Side-chain replacements in a minibinder against WcaK

The starting design is a helical minibinder of 67 residues, modelled against the polysaccharide pyruvyl transferase family protein WcaK from Mesorhizobium. All structures here are computed, and every verdict on binding comes from a predicted interface score, not a measurement.

Target sequence: MIVHADPSIVSDNTGDVIISHYAKNELRRMFPNDHIVSVPTQTMTISRRLNSLLSNARAIVVGGSNLLSGRYPRIRQWANMSMFAPHREKVHLIGCGWHSYEKRNLPFNGVLLRSALGKNGLHSVRDAYTKSKLAANGIPSWNTGCPTMWGLSGEYPSKSEDSVGRIIFTLTHYRKNAARDKALLSYVRSLGKEMYFWPQSPQDTLYLRELVGNDKVFRVIGETISSVEEIADGSAIYIGTRLHGAIHLLNRSVPVFVAAIDNRAIEIGRDTGLPLIDIRNLPVGFPTGAGTHIRMPQEEIAAWKKAVQERIDG

Starting binder: MLEEFIQESKDLGLNDEQVRVMALVFKDVKNGIPFDAFIELSEYLEKKDYDSFNKLLDEKRKIYDAR

Here is the predicted structure of the unmutated complex.
Amino acid sequence: MIVHADPSIVSDNTGDVIISHYAKNELRRMFPNDHIVSVPTQTMTISRRLNSLLSNARAIVVGGSNLLSGRYPRIRQWANMSMFAPHREKVHLIGCGWHSYEKRNLPFNGVLLRSALGKNGLHSVRDAYTKSKLAANGIPSWNTGCPTMWGLSGEYPSKSEDSVGRIIFTLTHYRKNAARDKALLSYVRSLGKEMYFWPQSPQDTLYLRELVGNDKVFRVIGETISSVEEIADGSAIYIGTRLHGAIHLLNRSVPVFVAAIDNRAIEIGRDTGLPLIDIRNLPVGFPTGAGTHIRMPQEEIAAWKKAVQERIDG
Amino acid sequence: MLEEFIQESKDLGLNDEQVRVMALVFKDVKNGIPFDAFIELSEYLEKKDYDSFNKLLDEKRKIYDAR
């Protein structure tokens, strides 16, 4: 039995659900003969039964959200990190990132990280920043990128405007900027296609209504992966601020344009080729391009998978 | 891990009694007990808010010594 420490449990963020969906699929492919038991990371209280599951696990694979920090007390994504301390020698990260770009660590941060991440841990991290921060704390890792993108290396052709009937779009309620977000909504509306708002939390829909009221042109769908799959057909494109929603739709061969609202989206676009729109200089007219070429670190991904499989099975 | 924690506490200028109490707070963390007091103490040290640090640490000392 393998434990997946799953950040999507008790999360109202569809981005966490998307990340855990792809991470769990990778674990099922790596360990097809193991039952995968999901446990929460975002709760402060852990039962004795849950500790028994951790004790009985052949491995504990944590992630892959931005649940690491040099200021550990501030991370909600791995609120129960102390629960893993007795089992640290079988804890392995999958596609984990650093919570934010932090200039200063709290005292004892290295001791705290090592209390949950033992010397035998085989760690997959999502970016070079996270690898660098772990190395500074004596913890080696592979920069594999995010598991949501591990299957995406390759070419994704663009679509002509005439072939597009639908725009799937998103907003990010915890990164509000009314002027910027209204400009994005006006741009998407100006393209003259059916508009489907895909909320990644209940608060995203409230934020849309705050900006544009109950305007029926903005068709609100459900918050789930299943909800968007019903409309993610051959006529759809994605324009939005939600990064992992875009990545999921690219996995569905939907052309994506990420309106980057933070440095994480900019860095992923630079590192992987994920298409960006500059939200400060929105284009005029339909977003065009030569297509999308996605680059993933295939050697690091394969090396991490092999190392973990050999540790557990070998 | 406890040895590294104790050495870091001494490097931060904690006296022997403060190191003893901090070690008890850290032992609770290692046993999977929630981090709340440890978090607050670490933030006070980072901010150099030694009055709040000493007050909270003394509250913890009283709890541990009452056992």

The binder gathers Phe5, Leu12, Met22, Phe38 and Leu45 around Phe108, a loop residue of the target, while its Glu8 hydrogen-bonds to that residue's backbone. Binder Glu4 forms a salt bridge with target Arg114, Glu43 with Arg74, and Glu46 with Arg71 and Arg104. Each mutant is made from, and compared with, the current lead, which at first is this design.

What does F35A do in the loop before the binder's third helix? It is predicted to improve binding, and the mutant becomes the current lead. Phe35 lay against target Tyr72, Met81, Ser82 and Leu112, whereas alanine makes no lasting contact. Nearby, binder Ile33 now meets target Met44 and Pro34 meets Pro73, although Phe26 leaves target Val111 and Glu43 leaves Leu106. Removing the ring may let the loop settle more comfortably.

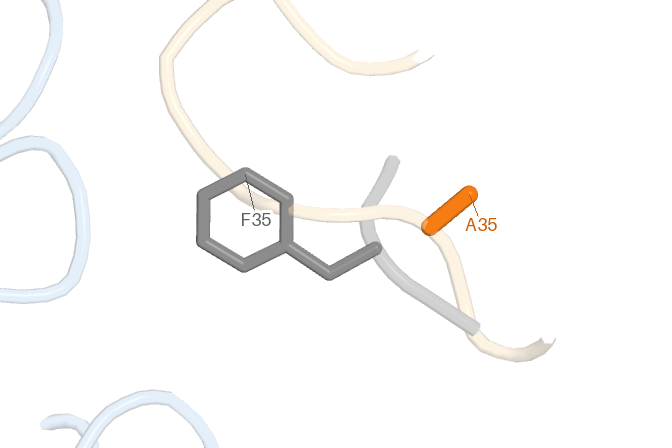
F35A, with the old binder laid onto the new pose, the old side chain gray and the new one orange; target residues, blue in close-ups, are too distant to be drawn here. In every panel, a dashed line is a polar contact in that particular model; only those that persist from model to model count as bonds in the text.

How does the binder fare with E8I in its first helix and I39L in its third? Predicted affinity falls steeply, and the lead is unchanged. In the lead, Glu8 bonds to the backbone of target Phe108 and Ile39 rests on target Pro73, but the mutant cannot be placed reliably. An isoleucine side chain cannot make that hydrogen bond, a plausible cause, though the replacements are not tested separately.

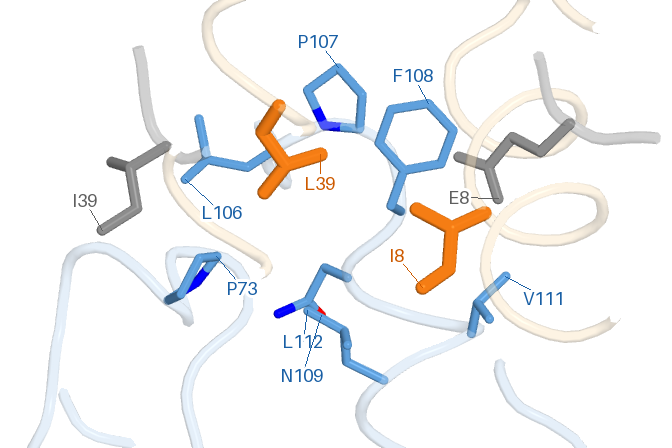
E8I and I39L laid onto the earlier pose, with target residues including Pro73, Pro107 and Phe108.

What follows from P34R, also in the loop before the third helix? This mutant is predicted to bind worse and is set aside. Proline sat against target Pro73, while arginine finds no regular partner. The backbone hydrogen bond from binder Gly32 to target Ser82 also goes, as does the contact of Ile33 with target Met44. Proline's rigidity probably helps shape this loop.

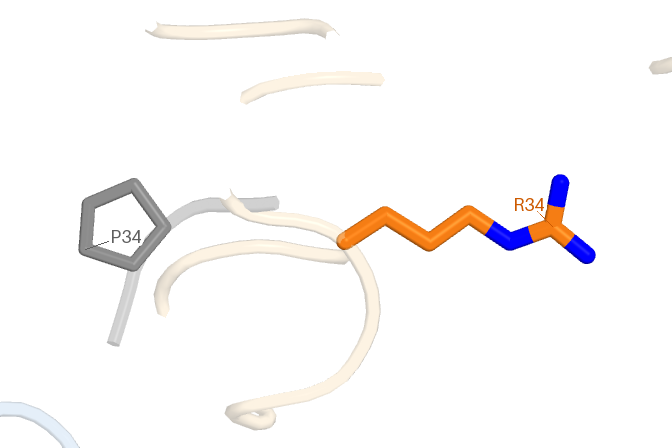
P34R, with the old binder laid onto the new pose and no target residue near enough to draw.

What happens with S42A in the third helix? The replacement is predicted to boost binding and is carried forward. Serine only grazed target Pro107 and Phe108, and alanine just brushes these and Leu106. The binder shifts, however: its Phe5 and Phe26 reach target Val111, and Ile33 takes over from Gly32 in bonding to target Ser82, while loop contacts with target Met44 and Pro73 lapse. Alanine favors helices and may suit these nonpolar surroundings better than a hydroxyl does.

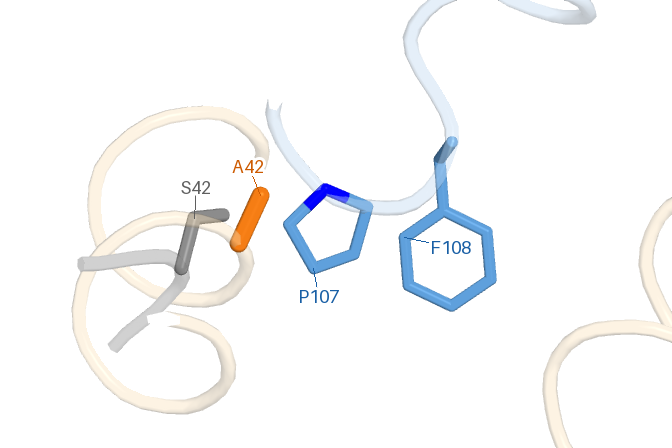
S42A beside target Pro107 and Phe108.

And M1H, at the binder's amino terminus? It is far inferior by the score, so methionine stays. Met1 nestled against Val111, Arg114 and Ser115 on a target helix, which histidine hardly reaches, and binder Phe5 loses Val111 too. A flat, polar ring seems a poor substitute for a flexible hydrophobic chain here.

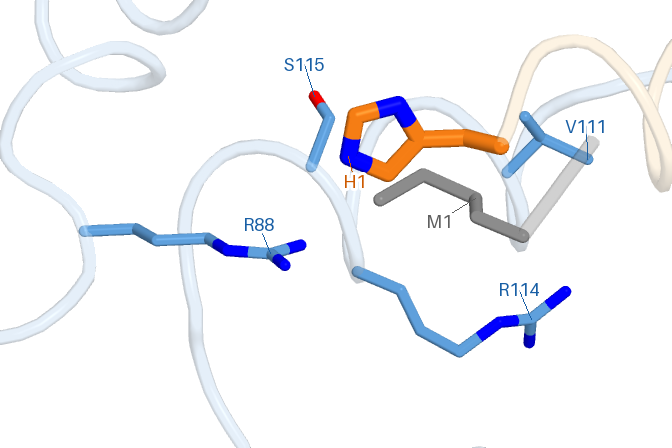
M1H with target Arg88, Val111, Arg114 and Ser115.

What is the effect of E4L in the first helix? It is predicted to impair binding severely and is dropped. Glu4 touched target Val111 and formed a salt bridge with Arg114. Leucine still leans on the arginine but cannot balance its charge, which is the likeliest cost. The hydrogen bond from binder Ile33 to target Ser82 is among the more distant losses.

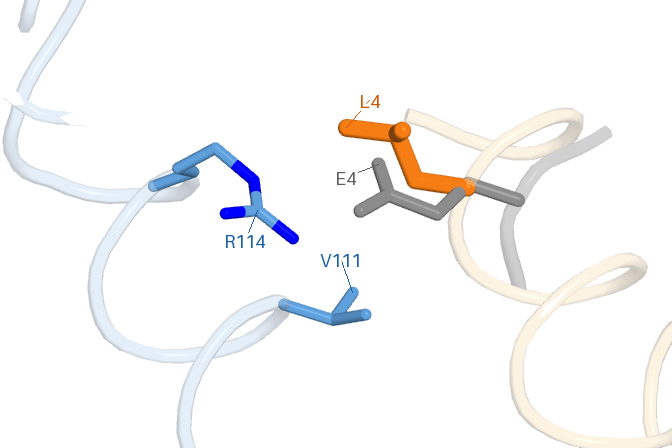
E4L next to target Val111 and Arg114.

How do F38M and I39G work out together in the third helix? Predicted affinity rises, and both enter the current lead. Phe38 contacted target Phe108 and Leu112, whereas methionine contacts Phe108 and Pro73. Ile39 rested on target Tyr72 and Pro73, whereas glycine merely skims Pro73, Arg74 and Leu106. Binder Asp36 gains a salt bridge with target Arg76, and Ala42 settles onto target Pro107. Less bulk may let the helix seat better, but neither replacement can be credited alone.

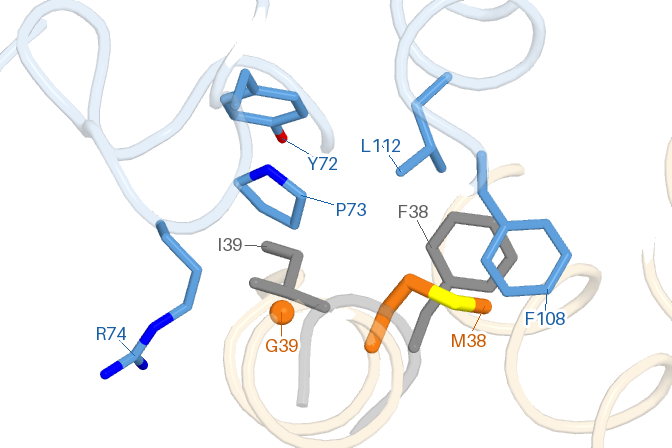
F38M and I39G among target Tyr72, Pro73, Arg74, Phe108 and Leu112.

What if A35F returns phenylalanine to the loop in this new setting? That is predicted to diminish binding, and alanine is retained. The ring lies on target Pro73 and Ser82, where alanine had no consistent contact. Alanine is thus preferred in both settings, which suggests that accommodating the ring costs more than its contacts repay.

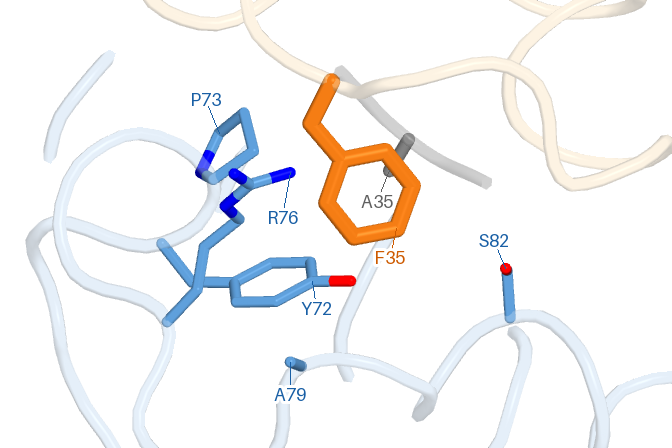
A35F with target Tyr72, Pro73, Arg76, Ala79 and Ser82.

Where does E46S, further along the third helix, leave the design? It is inferior by the score and is not kept. Glu46 made salt bridges with target Arg71 and Arg104 and lay along Leu106 and Pro107. Short, neutral serine only brushes Leu106 and Pro107, and the bridge from binder Asp36 to target Arg76 also disappears. The lost charge pairing probably outweighs a new contact between binder Leu12 and target Pro107.

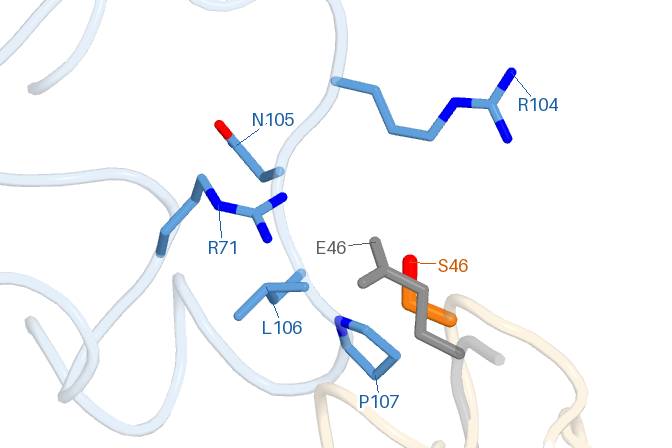
E46S facing target Arg71, Arg104, Asn105, Leu106 and Pro107.

What about combining A35L with E46W? The mutant is predicted to bind much worse, and the current lead stands. Leucine adds contacts with target Tyr72 and Pro73 that alanine lacked. Tryptophan covers target Arg104, Leu106 and Pro107 as glutamate did, but without the salt bridges. Both added bulk at binder position 35 and lost charge at 46 would fit the earlier results, and their shares cannot be separated.

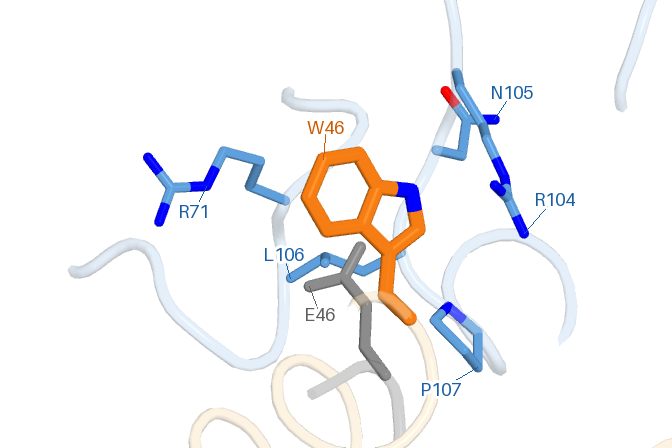
E46W with target Arg71, Arg104, Asn105, Leu106 and Pro107.

How does the first helix respond to E8W? Predicted affinity falls sharply, so glutamate remains. Tryptophan touches target Pro107 as well as Phe108, but gives up the hydrogen bond to the Phe108 backbone. Binder Leu12 also loses contact with Phe108, while Ala42 gains it. Extra surface apparently cannot stand in for a well-placed hydrogen-bond acceptor.

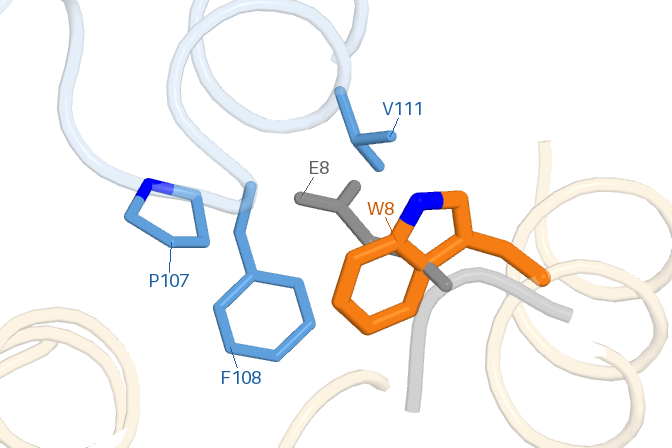
E8W near target Pro107, Phe108 and Val111.

What comes of E43L in the third helix? It is predicted to diminish binding greatly and is discarded. Glu43 paired with target Arg74 and rested against Leu106. The mutant has no trustworthy placement, so its contacts are unknown, but the missing negative charge beside Arg74 is a reasonable suspect.

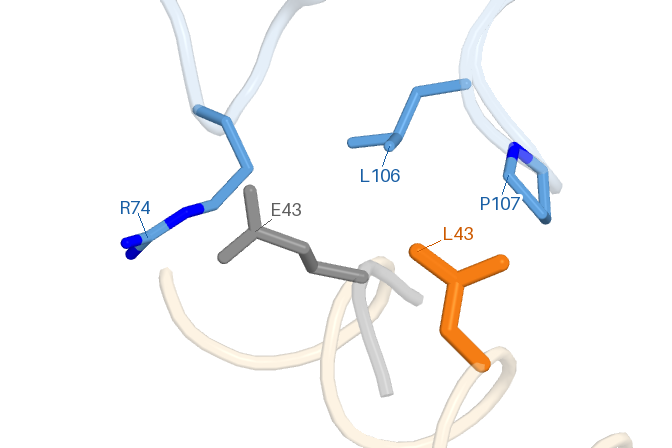
E43L laid onto the earlier pose, beside target Arg74, Leu106 and Pro107.

What results when E8D is paired with G39K? The pair is predicted to impair binding heavily, and neither is adopted. In the lead, Glu8 bonds to the target's Phe108 backbone and Gly39 lies just within reach of target Pro73, Arg74 and Leu106. How the mutant sits is uncertain. Aspartate keeps the charge but may be too short for the bond, while lysine brings bulk and positive charge near Arg74. Either or both could be responsible.

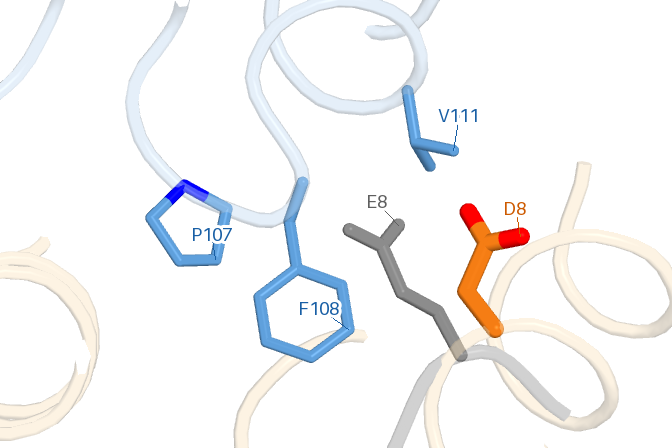
E8D with target Pro107, Phe108 and Val111.

How does M1L compare at the amino terminus? It is superior by the score and becomes the current lead. Leucine meets target Val111, Arg114 and Ser115 just as methionine did, so the contacts do not explain the gain. Taken with the histidine result, it suggests a preference for an aliphatic side chain.

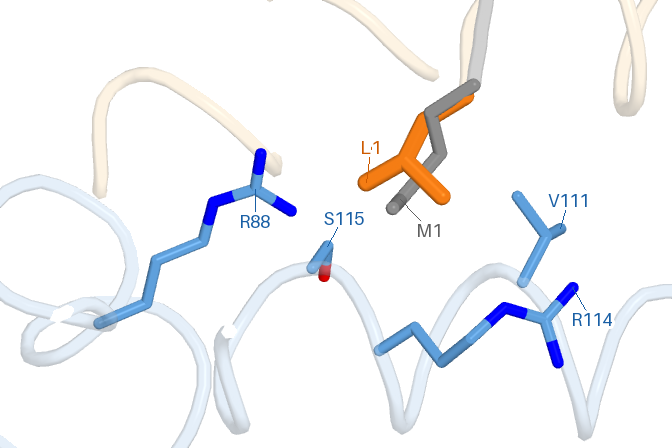
M1L against target Arg88, Val111, Arg114 and Ser115.

This mutant is the best design overall. It carries M1L, F35A, F38M, I39G and S42A, has a confidently modelled interface, and is predicted to bind far better than the start.

Final binder: LLEEFIQESKDLGLNDEQVRVMALVFKDVKNGIPADAMGELAEYLEKKDYDSFNKLLDEKRKIYDAR

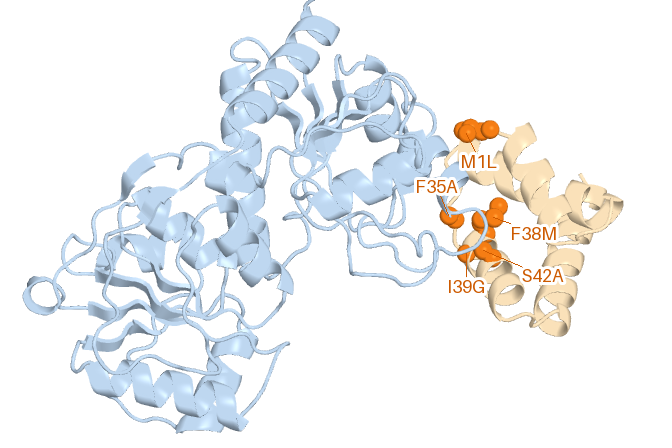
The final complex, with the target pale blue, the binder pale orange and the side chains that differ from the start as orange spheres.

What, then, does this target want from a binder? The predictions favor a hydrophobic center with acidic residues around it. Binder Phe5, Leu12, Met22 and Leu45 enclose target Phe108, while Phe26 covers target Val111 and Leu112, though these binder positions are never varied. Glutamate is favored at position 8 for the Phe108 backbone, at 4 for target Arg114, at 43 for Arg74, and at 46 for Arg71 and Arg104. Binder Asp36 adds a bridge to target Arg76.

Elsewhere on the binder, the predictions favor leucine at position 1, proline at 34, alanine at 35 and 42, and methionine at 38 together with glycine at 39. They disfavor histidine at 1, arginine at 34, bulk at 35 and the exchange of any of those glutamates for a neutral side chain, even one that still lies against the target.